The target is a DUF1259 domain-containing protein from Planococcaceae, and the sequence used may represent one domain of it. Its binding site combines helical surfaces, adjoining loops and the C-terminal tail.

Target sequence: MSQLKETAIEVASLLDAEVEVTGETCLVKKKRQLNIHTDQNNFSCMLELDISFKKLKDNGHAMNIAEILLLPEELPAFTAAWSSFYRPLPVNFKQRCETNPNIVCLHLESMECPKDFAARLSAALQALEPLESIS

The binder is a 119-residue nanobody, numbered sequentially rather than by an antibody scheme.

Starting sequence: EVQLVESGGGLVQPGGSLRLSCAASGFNFHAYFMSWVRQAPGKGLEWVATISDFGDRTDYVDSVKGRFTISRDNAKKSLYLQMNSLRAEDTAVYYCAKGVGPRTLISSRGQGTLVTVSS

In silico complex, binder last:
Amino acid sequence: MSQLKETAIEVASLLDAEVEVTGETCLVKKKRQLNIHTDQNNFSCMLELDISFKKLKDNGHAMNIAEILLLPEELPAFTAAWSSFYRPLPVNFKQRCETNPNIVCLHLESMECPKDFAARLSAALQALEPLESIS
Amino acid sequence: EVQLVESGGGLVQPGGSLRLSCAASGFNFHAYFMSWVRQAPGKGLEWVATISDFGDRTDYVDSVKGRFTISRDNAKKSLYLQMNSLRAEDTAVYYCAKGVGPRTLISSRGQGTLVTVSS
């Protein structure tokens, strides 16, 4: 099994997502179903998370890119979990945030092992799950 | 469906040892921090120990440091707690918990395994 395919399997498993390998690029797609409650109606929407990594090197580093759609109210918890992850962000990390009135599009990129990028992203997404506090 | 099944509890004398196990299924186990929490009779839940997703970082409540060791096997989707030098105050139901980063946040726990430390 190639290094690329092994890495793609690890990333897909960490993100509980489907993976497609095309040439030297790995594409990972995940959808989040959200229920939106307004004063007048309740409705569901699907928010996408698109991840890719490419140029996987022998040392396991690759160019990782994620495009993440979030509700505006989700951004604080996501960002807090992203930034507080126990492994440090690589120095080459970049982010960009674009906001439309009802949707946040967060762009994240770094040169690192895709496993590490995926683990951090997974932890940030887990912060959006229903949680119980223990004293 | 998330399932966490604890085992290995029992009756043990003070100073004794037990090894707890937790079998996990229904989620991507290796992506989650995992914790042990416990509930003594008539008390609330207390956090005991947490292990990171890759197993490279652990943390413990002060009262068990040096006596308890948390570990995991991601290939077997299993979580463990080695408990040595047990004391009467360690008597509790021990729960395996699926966590998120901070030691005090969990999303699921099992039904628990009873540990009784008594002469």

Every structure and outcome in this ranked series of variants reflects a computed view of the interface, not a laboratory measurement.

The first round mutates binder tyrosine 32 to arginine and leucine 105 to proline, which according to the structural model greatly decreases binding. Tyr32 originally lies against target Gln126 and hydrogen-bonds to Glu129, while the binder's Leu105 rests on target Leu131 and Ser133. The variant cannot be placed reliably, and neither mutation can be singled out.

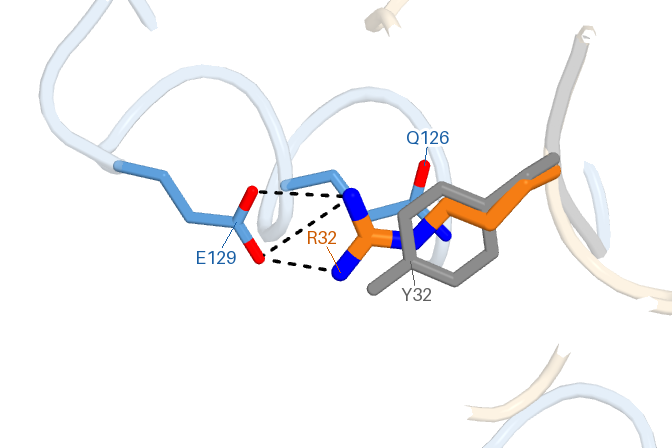
Tyrosine 32 to arginine, with the old side chain gray, the new one orange, and target Gln126 and Glu129 blue. These views use one predicted model apiece and draw its polar contacts as dashes; a bond that most other predictions lack is treated as absent in the text.

With aspartate 53 to glutamine and threonine 104 to serine in place, the binder is predicted to outperform the start and becomes the current lead. In CDR2, position 53 exchanges a hydrogen bond to target Tyr86 and a salt bridge to Arg87 for contact with Phe85 and a hydrogen bond to the Ala119 backbone, plausibly through glutamine's longer reach. Binder Ser104 preserves the contacts with target Ile134, though either mutation could supply the gain.

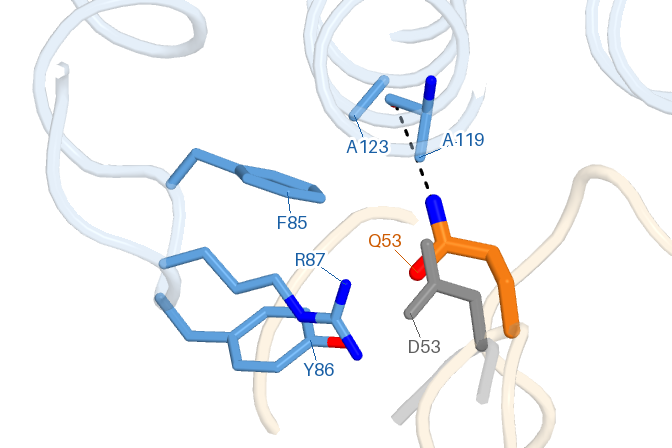
Aspartate 53 to glutamine, beside target Phe85, Tyr86, Arg87 and Ala119.

Applied to this binder, glycine 101 to proline is predicted to be detrimental. Neither residue contacts the target steadily, but the pose shifts: binder Arg103 gains contacts while framework Val37 and Leu45 leave target Ile134. CDR3 may need glycine's conformational freedom.

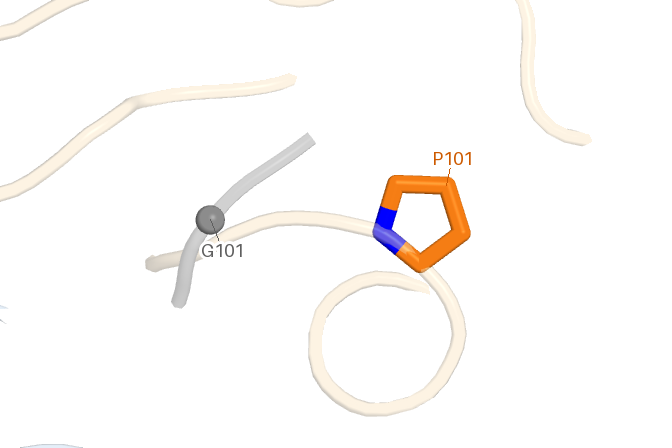
Glycine 101 to proline, with the earlier binder superimposed on the new pose.

Mutating histidine 30 to glutamine and serine 107 to proline is likely, relative to the current lead, to be strongly detrimental. Binder His30 hydrogen-bonds to target Ser13 and touches Leu14, whereas Ser107 in CDR3 only grazes the tail. No dependable complex emerges for the variant, leaving the cause unresolved.

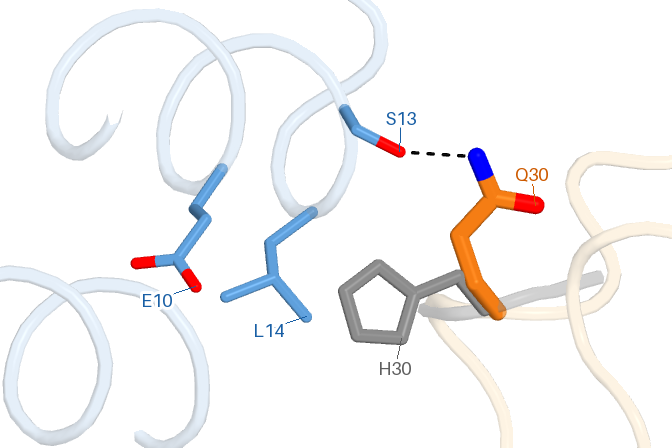
Histidine 30 to glutamine, near target Glu10, Ser13 and Leu14.

According to the model, arginine 57 to tyrosine increases binding, and it is carried forward. Both CDR2 side chains lie against target Tyr86, suggesting that an aromatic ring is the better partner there. Elsewhere, binder Leu105 gains contact with target Leu131, while binder Gln53 and Phe54 lose target Phe85 and Arg87, respectively.

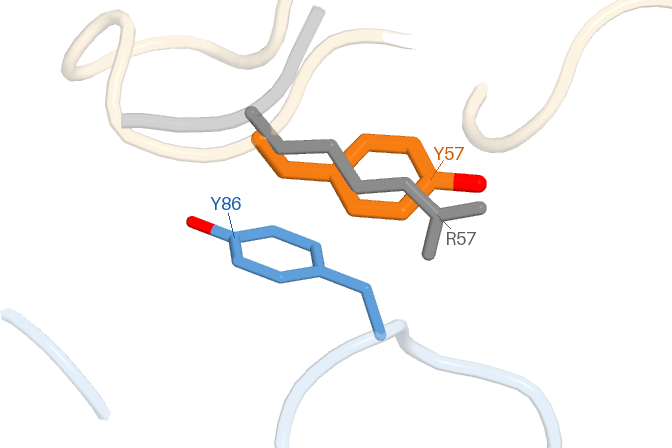
Arginine 57 to tyrosine, beside target Tyr86.

With phenylalanine 33 to tryptophan and lysine 98 to aspartate, the binder is expected to fall far below the current lead. Its Trp33 retains contact with target Phe85 and Tyr86, but its Asp98 brings a negative charge close to target Glu129. Repulsion is a plausible cause, although the larger ring may also contribute.

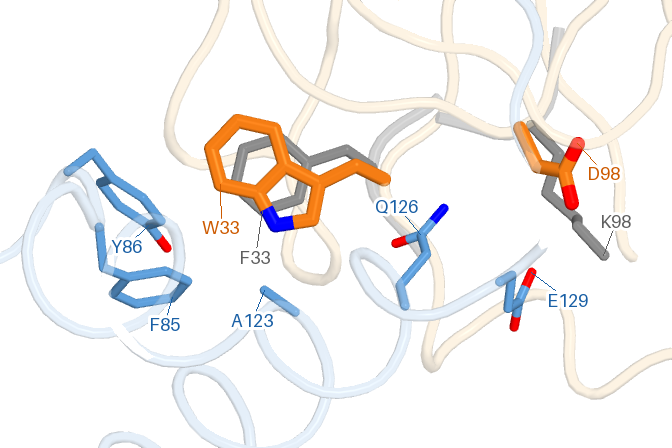
Phenylalanine 33 to tryptophan and lysine 98 to aspartate, with target Phe85, Tyr86 and Glu129.

Applied together, proline 102 to leucine and serine 104 to glycine are predicted to benefit binding, and both enter the current lead. Where binder Pro102 only brushes target Ser84, leucine settles against target Ala81, a suitably nonpolar partner. Binder Gly104 keeps the backbone hydrogen bond to target Ile134, which requires no side chain, and binder Lys98 gains a salt bridge to target Glu129. The credit belongs to the pair.

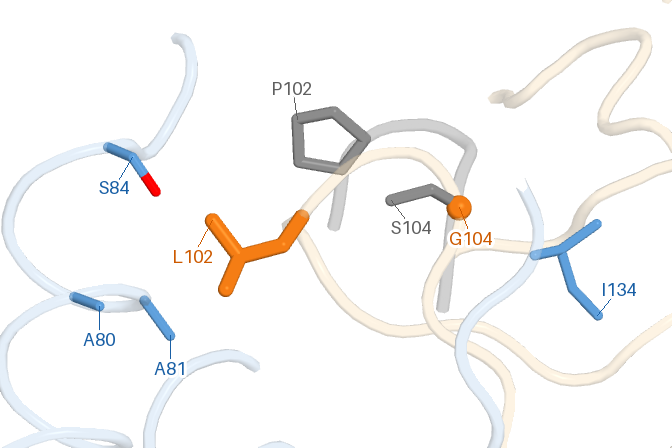
Proline 102 to leucine and serine 104 to glycine, with target Ala81, Ser84 and Ile134.

Mutating tyrosine 57 to isoleucine and isoleucine 106 to glutamate is likely to harm binding severely. The variant has no trustworthy pose. It removes a ring beside target Tyr86 and introduces charge where the binder meets the hydrophobic target Ile134, and either could be costly.

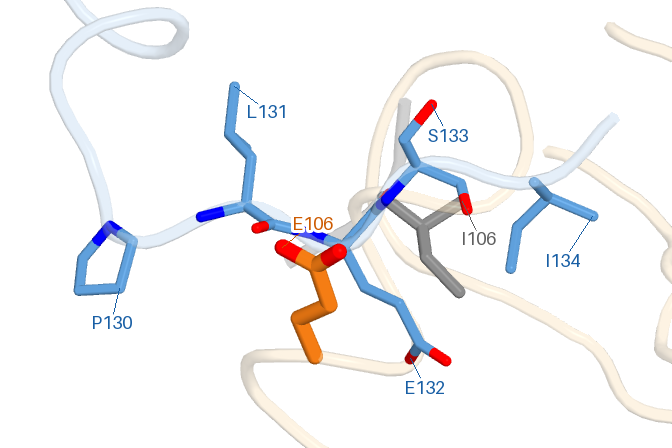
Isoleucine 106 to glutamate, superimposed on the earlier pose beside target Pro130 through Ile134.

The model indicates that phenylalanine 33 to proline with leucine 102 to proline sharply decreases binding. Position 33 loses its packing against target Phe85 and Tyr86, and position 102 no longer reaches target Ala81. Losing nonpolar contact in two loops probably explains the decline.

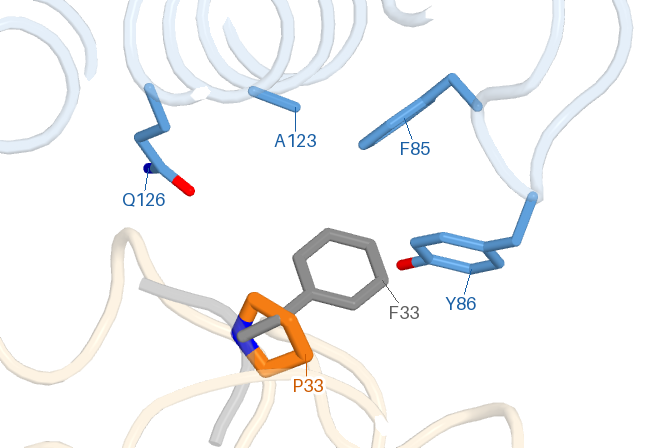
Phenylalanine 33 to proline, near target Phe85, Tyr86 and Gln126.

Carrying histidine 30 to threonine and alanine 31 to histidine, the binder is predicted to underperform the current lead by a wide margin. Its Thr30 loses the hydrogen bond to target Ser13, while its His31 adds contacts with target Leu15 and Asp16. Binder Phe54 also leaves target Ala119, so the added contacts may reflect crowding rather than better fit.

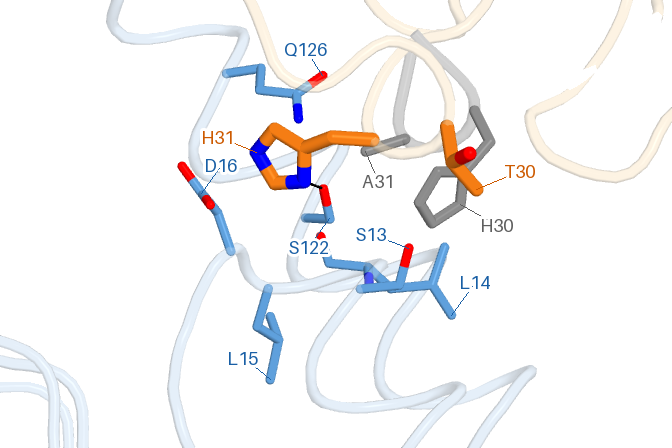
Histidine 30 to threonine and alanine 31 to histidine, with target Ser13 through Asp16, Ser122 and Gln126.

In the next round, phenylalanine 33 to asparagine and tyrosine 57 to valine are predicted to be highly detrimental. Valine still touches target Tyr86, but asparagine scarcely reaches it, and binder Asp56 loses it altogether. New contacts from binder Gln53 to that tyrosine apparently cannot replace two aromatic rings.

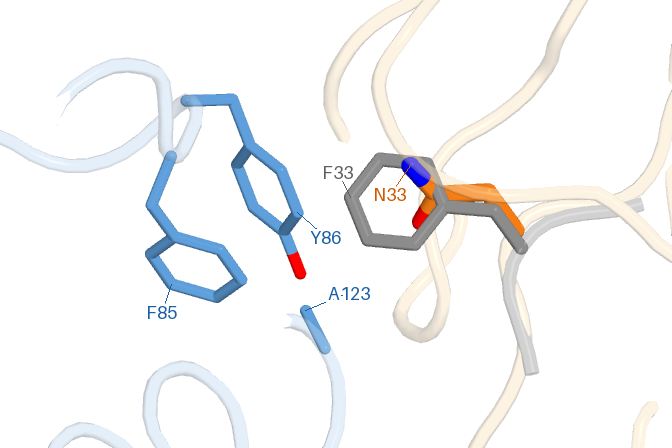
Phenylalanine 33 to asparagine, near target Phe85, Tyr86 and Ala123.

Relative to the current lead, leucine 102 to isoleucine with serine 107 to proline is likely to bind far more weakly. Neither new residue holds a steady contact, and packing against target Ala81 disappears. Isoleucine's different branching may fit poorly, or proline may distort CDR3, consistent with the earlier variant containing Pro107.

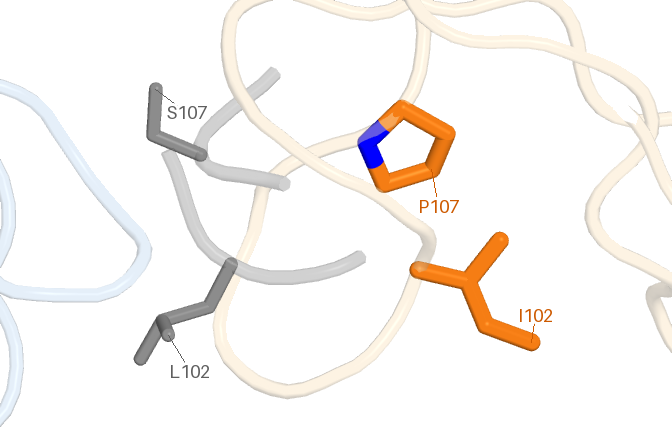
Leucine 102 to isoleucine and serine 107 to proline, with the earlier binder superimposed on the new pose.

According to the model, isoleucine 106 to tyrosine leaves binding essentially unaffected, and it is not retained. Tyrosine preserves the backbone bond to target Glu132 and the packing against Ile134. It adds a hydrogen bond to Glu132, perhaps offset by the loss of that glutamate's salt bridge with binder Arg109.

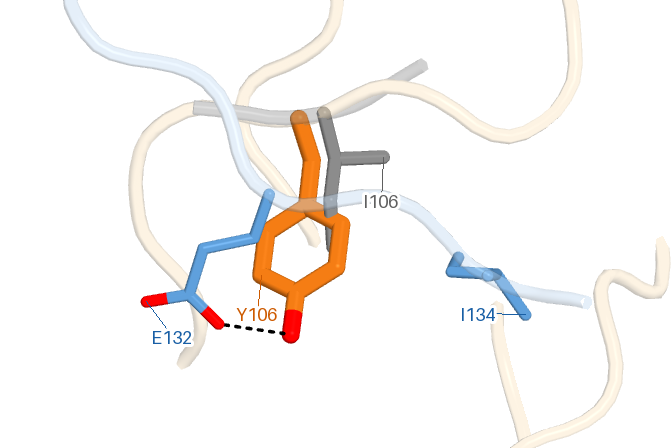
Isoleucine 106 to tyrosine, beside target Glu132 and Ile134.

With glycine 104 to histidine in place, the binder roughly matches the current lead in predicted binding, so glycine stays. Backbone pairing with target Ile134 persists, and a further hydrogen bond to that residue brings no evident advantage.

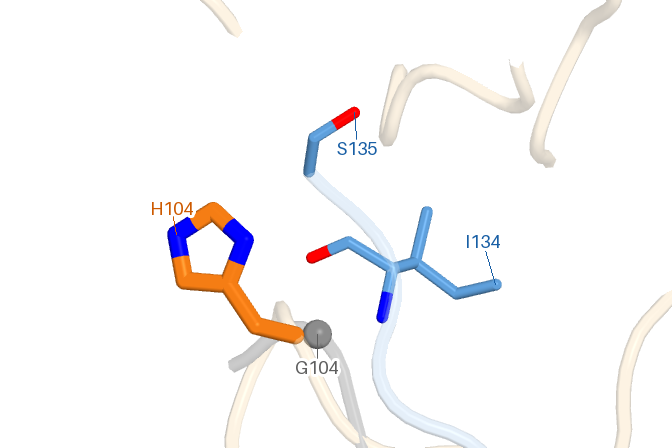
Glycine 104 to histidine, beside target Ile134 and Ser135.

Applied to the current lead, glutamine 53 to proline and leucine 102 to proline are predicted to weaken binding greatly. The hydrogen bond to target Ala119 and the contact with Ala81 both vanish, as does the salt bridge from binder Arg109. Proline cannot donate a hydrogen bond and may also reshape either loop.

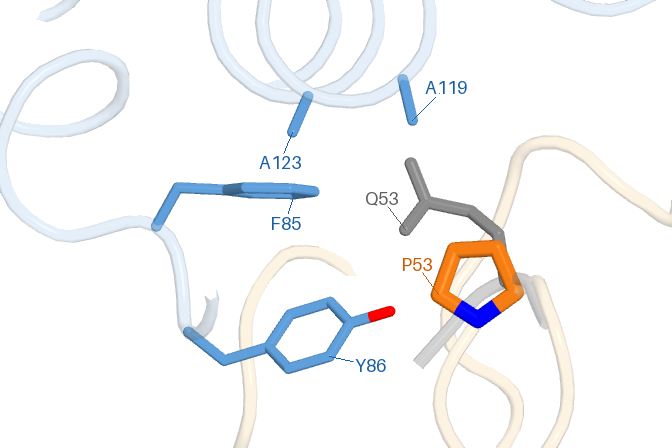
Glutamine 53 to proline, near target Phe85, Tyr86 and Ala119.

The best design overall comes from the seventh round and combines aspartate 53 to glutamine, arginine 57 to tyrosine, proline 102 to leucine and threonine 104 to glycine. It is predicted to bind far better than the start, with a confidently modelled interface.

Final sequence: EVQLVESGGGLVQPGGSLRLSCAASGFNFHAYFMSWVRQAPGKGLEWVATISQFGDYTDYVDSVKGRFTISRDNAKKSLYLQMNSLRAEDTAVYYCAKGVGLRGLISSRGQGTLVTVSS

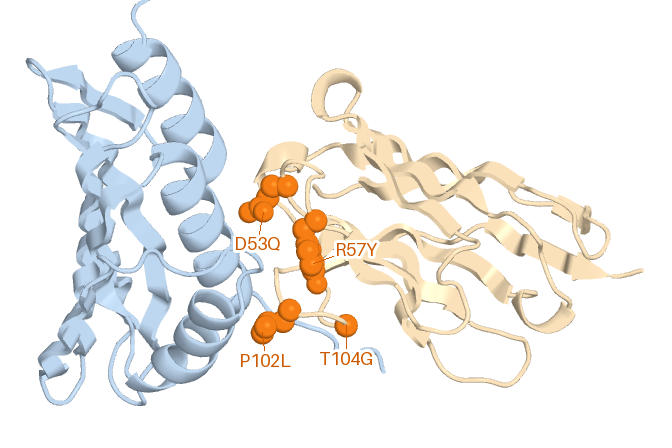
The final complex, with the target pale blue, the binder pale orange and side chains differing from the start as orange spheres.

The predictions favor aromatic side chains around target Phe85 and Tyr86, supplied by binder Phe33 and Tyr57, although only the latter is tested alone. Against the helices, they favor binder His30 and a small residue at 31 near target Ser13 and Leu14, binder Phe54 and a hydrogen-bond donor at 53 near target Ala119, and leucine at 102 against target Ala81.

Along the tail, the favored binder pairs its backbone at 104 and 106 with target Ile134 and Glu132. Position 104 tolerates different side chains, while 106 accepts isoleucine or tyrosine. Nonpolar binder residues cover the tail, with Val100 and Leu105 on target Leu131 and framework Val37, Leu45 and Trp47 on target Ile134. Binder Tyr32, Lys98 and Arg109 complement its glutamates.

The predictions disfavor proline at binder position 101. On the less certain evidence of paired mutations, they also argue against acidic residues at 98 or 106, added bulk at 31, and proline at 33, 53, 102, 105 or 107.